# Editing a minibinder against a Deinococcus TUDOR domain protein

The starting design is a helical, 86-residue minibinder set against the hypervirulence associated protein TUDOR domain-containing protein from Deinococcus.

Target sequence: MALKVGDHVKWKSHGGEARGRVVQVAHTDGEVGGFHYRASRDDPRSIVELQDGKHAAHTGEALTKVE

Starting design: SGGSSASAEYERRALRILRRAAKQMDKNPELKELLRRNPKLKKIIEEGKKALKSGDPKKIKKVTEKLMDYFDEHGAIDMVERIVDQ

Modelled complex:
Amino acid sequence: MALKVGDHVKWKSHGGEARGRVVQVAHTDGEVGGFHYRASRDDPRSIVELQDGKHAAHTGEALTKVE
Amino acid sequence: SGGSSASAEYERRALRILRRAAKQMDKNPELKELLRRNPKLKKIIEEGKKALKSGDPKKIKKVTEKLMDYFDEHGAIDMVERIVDQ
Repeated sequence: MALKVGDHVKWKSHGGEARGRVVQVAHTDGEVGGFHYRASRDDPRSIVELQDGKHAAHTGEALTKVE
Repeated sequence: SGGSSASAEYERRALRILRRAAKQMDKNPELKELLRRNPKLKKIIEEGKKALKSGDPKKIKKVTEKLMDYFDEHGAIDMVERIVDQ
């Protein structure tokens, strides 16, 4: 629950470690880039923007905040 | 080990998820709902089920790579993994 808009985060990707910035924390179901994700107040999704401008929806448990 | 170990590890993770999803897609209600909402993912899992049944390693690898690309594009791997690991 510690992630918020603006946080710099990292996660595991097929090419190793990926990084991005949280641009939205979703508390209800939604869609990003053609993917329908589920979210709730108890299980939010962090929408992250990658260096190439693409967006992905991650669980908070998948993301590690980068200081 | 030779080559990229992070990529190989991610591929093994994706294949494991594919095998579980193929087994559960007709009976796990959370997975069925996710696939109903995400027809691209559903098509990849359906192709994977066929590839697994065929036993053709080239087909299995190809669909596993499609799934990896889908997961990386959408960040979906942890969500799908949780659903099939229940």

Binder Y10, M68 and D72 gather around the target's H14 loop, while binder N38, Y70, H74, A76 and M79 meet the target's strand residue F35. Salt bridges join binder E30, R37 and R82 to target R38, D29 and D43, respectively.

All structures and effects on binding are computed, and none has been tested experimentally. Each design is made by editing the template, the best binder so far, and is compared with it.

## A76P

Q: A76, in helix 5, rests against target F35. Following A76P, how does the binder compare with the template?

A: It is predicted to bind better and becomes the template. Proline keeps the contact, binder L34 also reaches F35, and binder M79 trades target Y37 for A57. Proline's rigid ring may steady this part of the helix.

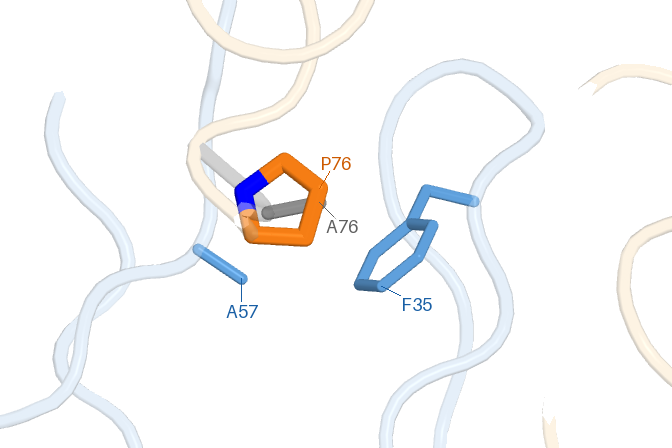
A76P with target F35 and A57, showing the old side chain in gray, the new in orange and target residues in blue. The close-ups each come from a single predicted structure, whose polar contacts are dashed; the text goes by what most predictions agree on, which may be fewer bonds.

## E46K

Q: E46, in helix 3, has no lasting target contact. Gain, loss or no change from E46K?

A: Essentially no predicted change, so the template stays. Lysine also makes no steady contact, which probably explains why the charge reversal matters little.

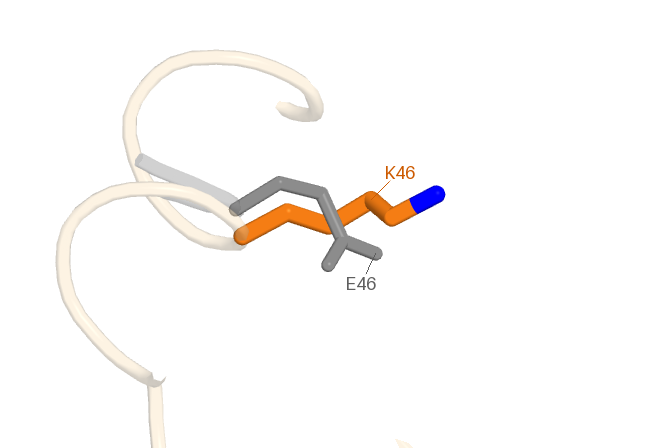
E46K, with no target residue close enough to draw.

## A8E and M68T

Q: A8, in helix 1, is clear of the target, while M68, in helix 4, touches target H14. Does the A8E, M68T design gain or lose affinity?

A: It gains predicted affinity, and both edits are carried forward. E8 stays clear, T68 still touches H14, and binder S7 and E11 now hydrogen-bond to that histidine. The smaller threonine may let helix 1 approach, but neither edit can be credited alone.

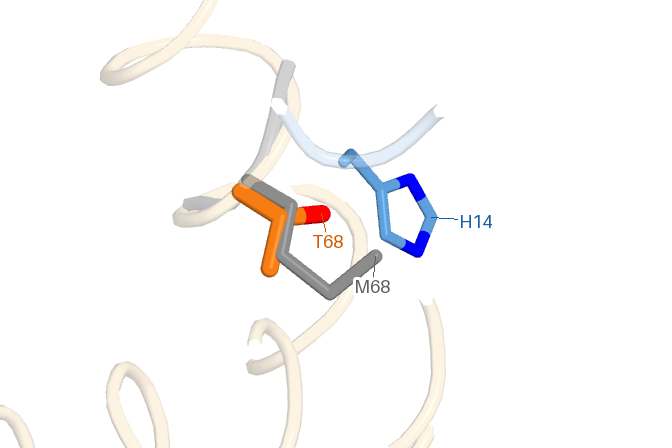
M68T beside target H14.

## E73R and P76K

Q: E73, in helix 4, grazes target H55 and A56, and P76 lies against target F35. Do E73R and P76K damage binding?

A: They do; predicted binding suffers greatly, and the model cannot place the binder reliably. Losing the compact proline or adding positive charge near target K54 and R45 could be responsible.

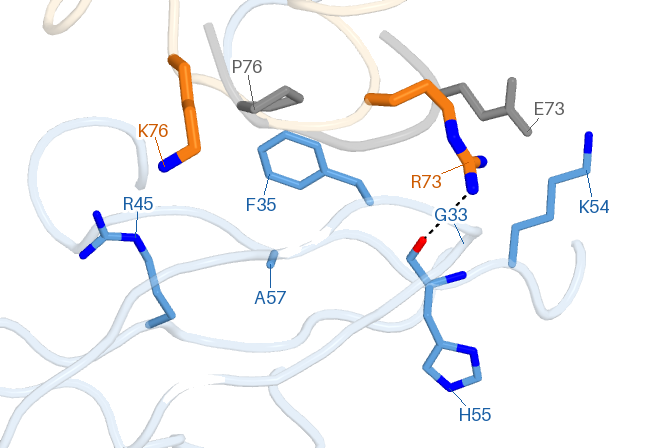
E73R and P76K with target residues including F35, R45, K54 and H55.

## Y10I and D72T

Q: Y10, in helix 1, covers target K12, S13 and H14. D72, in helix 4, touches the last two and hydrogen-bonds to H14's backbone. Is the Y10I, D72T design better, worse or the same?

A: Far worse in the prediction, with no dependable binding arrangement. The shorter or less polar replacements probably undo the hold on this loop, though their separate effects are unknown.

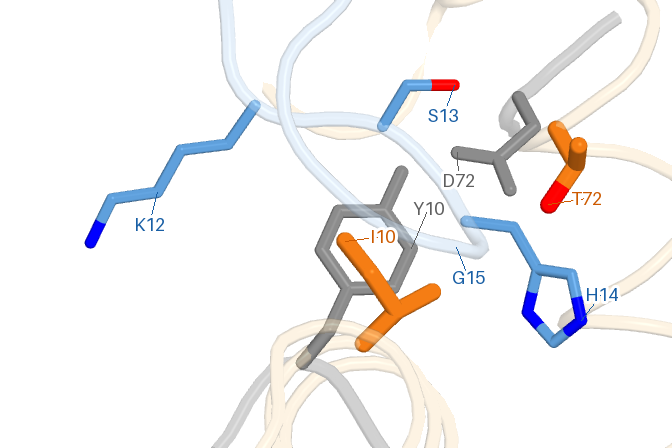
Y10I and D72T with target K12, S13, H14 and G15.

## R82I

Q: R82, in helix 5, forms salt bridges with target D43 and E61 and touches T59, close to the like-charged R45. Following R82I, how does the binder compare?

A: It is predicted to bind much worse. Isoleucine only brushes T59. The lost salt bridges apparently outweigh any relief from repulsion.

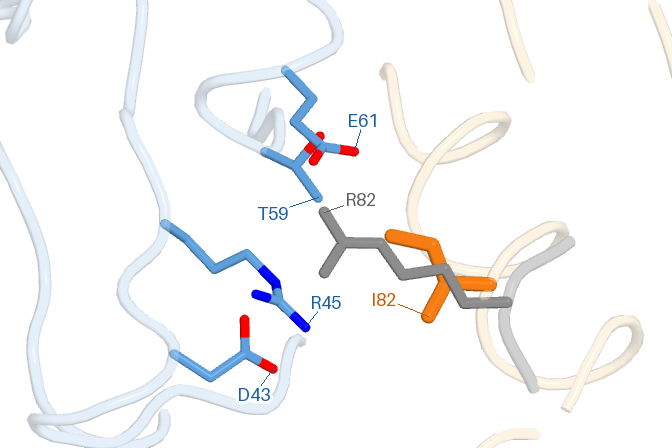
R82I with target D43, R45, T59 and E61.

## M79Y

Q: M79, in helix 5, nestles against target F35 and R45. Gain, loss or no change from M79Y?

A: A large predicted loss. Tyrosine keeps R45 and reaches target T59 but leaves F35, and some contacts with the H14 loop disappear. A rigid ring seems to fit poorly where methionine can bend.

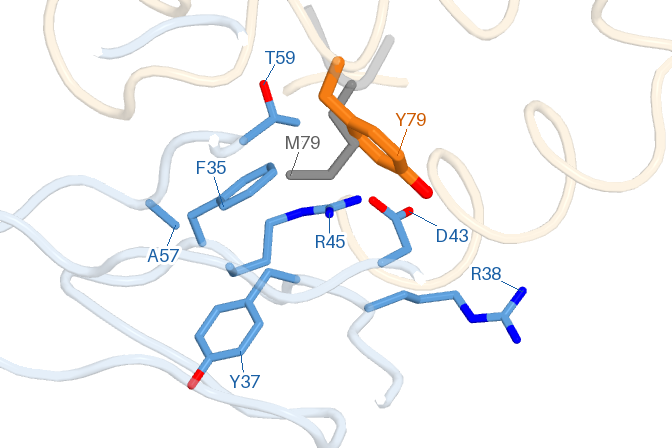
M79Y with target residues including F35, R45 and T59.

## D78Y

Q: D78, in helix 5, hydrogen-bonds to target T59 near the like-charged E61. Does D78Y gain or lose affinity?

A: It loses predicted affinity. Tyrosine spreads across target T59, E61 and A62, but the hydrogen bond goes, as does binder R82's contact with T59. The added surface apparently cannot compensate.

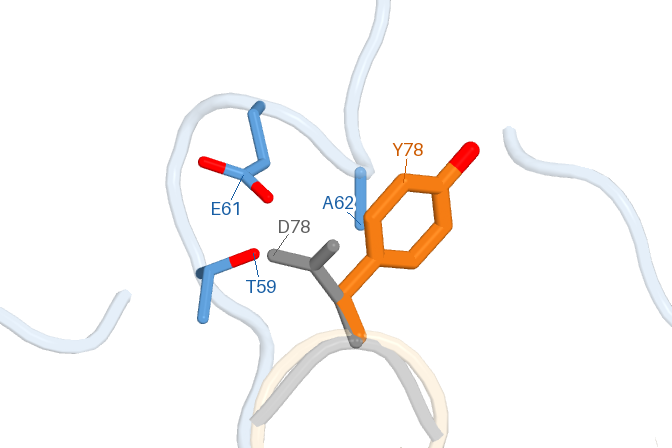
D78Y with target T59, E61 and A62.

## L34Y and M79Y

Q: L34, in helix 2, and M79 both touch target F35, and M79 also meets R45. Do L34Y and M79Y together damage binding?

A: They do, severely, in the prediction, and the binder's placement becomes uncertain. M79Y already fares badly alone, so this says little about L34Y.

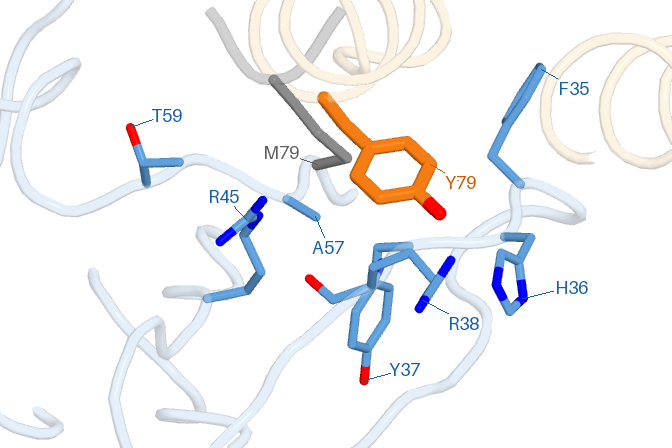
M79Y with target residues including F35, Y37 and R45.

## E11K and E30M

Q: E11, in helix 1, hydrogen-bonds to target H14, while E30, in helix 2, now only skims target R38. Is the E11K, E30M design better, worse or the same?

A: Far worse, by prediction. K11 touches H14 without the hydrogen bond, and M30 has no steady partner. Lysine cannot accept a hydrogen bond as glutamate can, a plausible cause, although E30M may contribute.

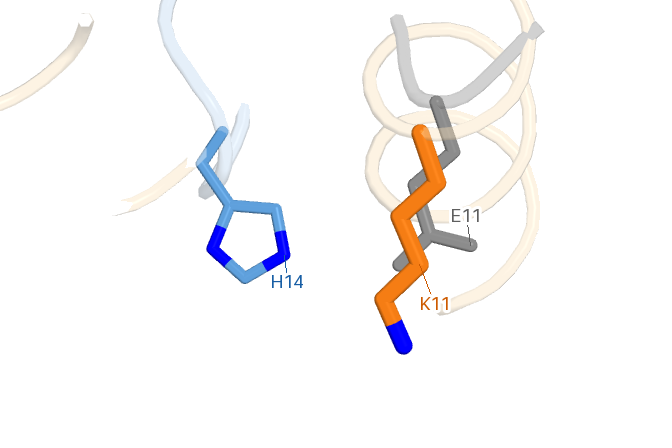
E11K beside target H14.

## H74L

Q: H74, in helix 4, touches target F35, hydrogen-bonds to target G33's backbone and pairs backbones with target A57. Following H74L, how does the binder compare?

A: It is predicted to bind better and becomes the template. Leucine gives up the G33 hydrogen bond but lies against G33 and F35, keeping the A57 pairing. Binder S7 gains a backbone bond to target H14. A nonpolar side chain probably suits F35's surroundings better.

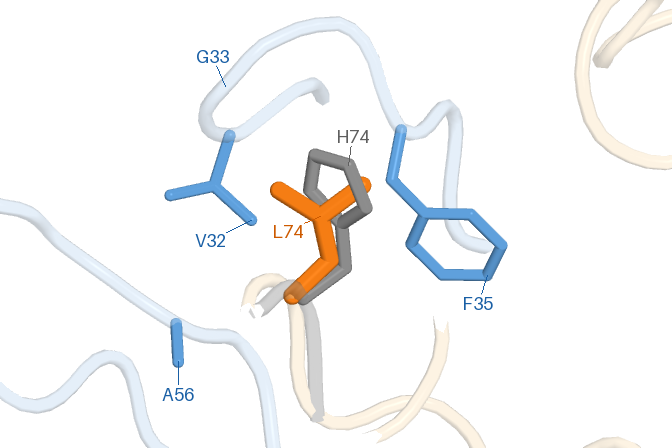
H74L with target V32, G33, F35 and A56.

## L34F and E65K

Q: L34 leans on target F35, while E65, in helix 4, has no steady partner. Gain, loss or no change from L34F and E65K?

A: No real predicted change, and neither edit is kept. F34 retains the contact and K65 makes none. Binder Y70 leaves F35 and binder S7 loses its backbone bond, so the larger ring may merely be compensating.

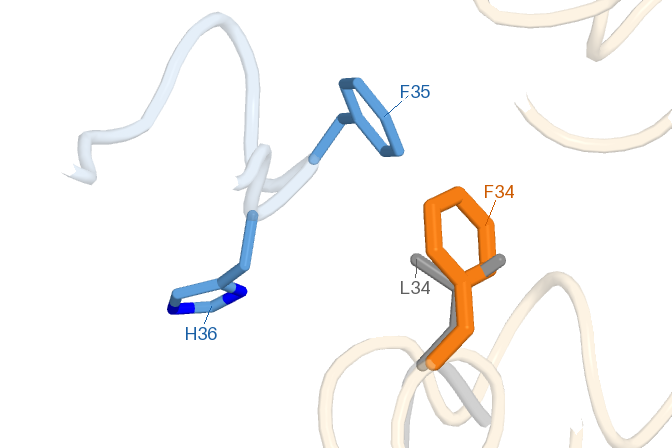
L34F with target F35 and H36.

## S5G and R37M

Q: S5, in a loop, is free of the target. R37, in helix 2, forms a salt bridge with target D29 near the like-charged R38. Does the S5G, R37M design gain or lose affinity?

A: It loses a great deal of predicted affinity. G5 stays free, and M37 touches target H36 and R38. The missing salt bridge is the likelier cause, though this pair cannot establish that.

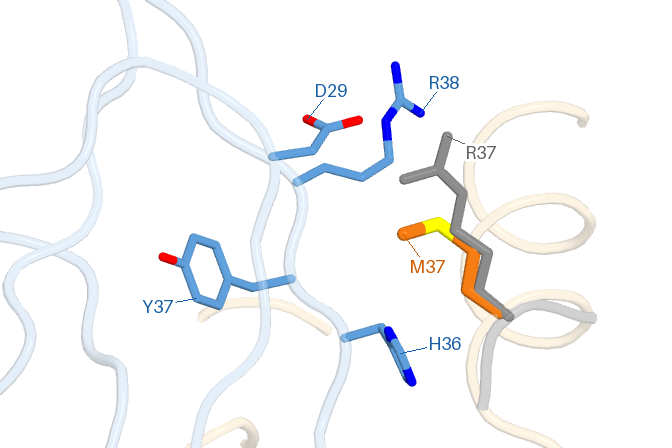
R37M with target D29, H36, Y37 and R38.

## Y70K

Q: Y70, in helix 4, sits against target F35. Does Y70K damage binding?

A: It does; predicted binding drops sharply. Lysine finds no lasting partner, and small gains elsewhere do not compensate. A charged, flexible chain is probably a poor substitute for a ring beside F35.

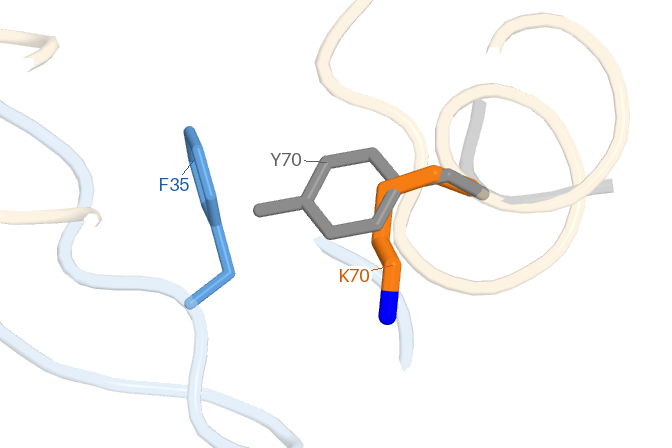
Y70K with target F35.

## R37M

Q: R37 pairs with target D29. Is R37M alone better, worse or the same?

A: Far worse, as modeled. Methionine again settles against target H36 and R38. The loss needs no help from S5G, which points to the salt bridge.

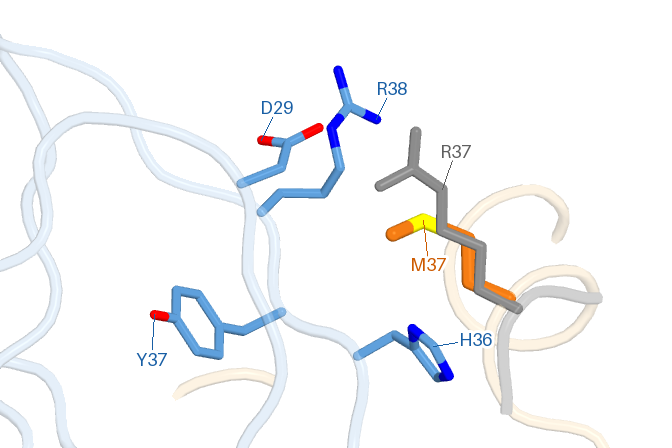
R37M near target D29, H36 and R38.

## R37F

Q: Following R37F, at the same position opposite target D29, how does the binder compare?

A: It is predicted to bind worse, though less drastically than with R37M. F37 touches target H36 and hydrogen-bonds to it through its own backbone, perhaps partly offsetting the lost charge pair.

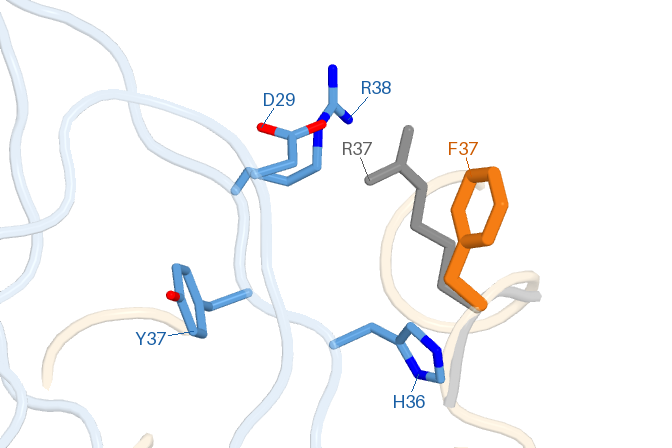
R37F with target D29, H36, Y37 and R38.

## A6E and R37M

Q: A6, in helix 1, grazes target S13, H14 and G16, and R37 bridges to target D29. Gain, loss or no change from A6E with R37M?

A: A predicted loss, though smaller than with R37M alone. E6 rests against G16, and M37 meets target H36 and R38. A6E may soften the loss of the salt bridge, but it is untested by itself.

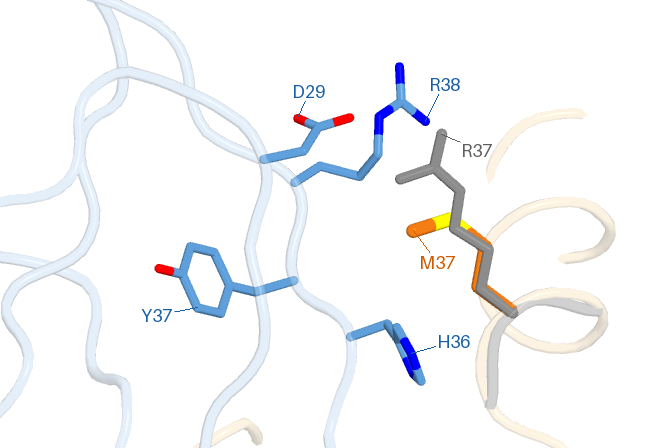
R37M alongside target D29, H36 and R38.

## What the predictions favor

The best design carries A8E, M68T, H74L and A76P. It is predicted to bind far better than the start, with a confidently modeled interface.

Final design: SGGSSASEEYERRALRILRRAAKQMDKNPELKELLRRNPKLKKIIEEGKKALKSGDPKKIKKVTEKLTDYFDELGPIDMVERIVDQ

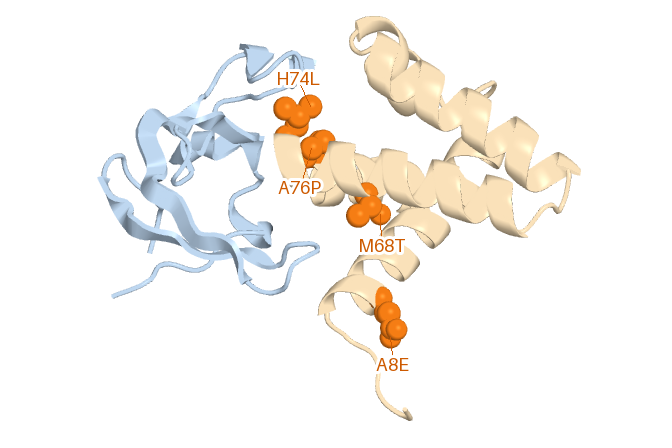
The whole final complex, with the target pale blue, the binder pale orange and side chains that differ from the start as orange spheres.

Around target F35, the predictions favor nonpolar or aromatic binder side chains that fit closely: leucine at 74, proline at 76, flexible methionine at 79, tyrosine at 70, and leucine or perhaps phenylalanine at 34. At the target's H14 loop, they favor binder Y10 and T68 for contact and S7, E11 and D72 for hydrogen bonds, although the evidence here comes from paired edits.

At the edges, they favor binder R37 and R82 facing target D29 and D43, and binder D78 bonding to target T59. They disfavor trading these charged residues for hydrophobic ones, even with like charges nearby, as well as tyrosine at 79 and lysine at 70. Lysine at 11 or 76 is also suspect, while charge reversals at the noncontacting positions 46 and 65 show no predicted benefit.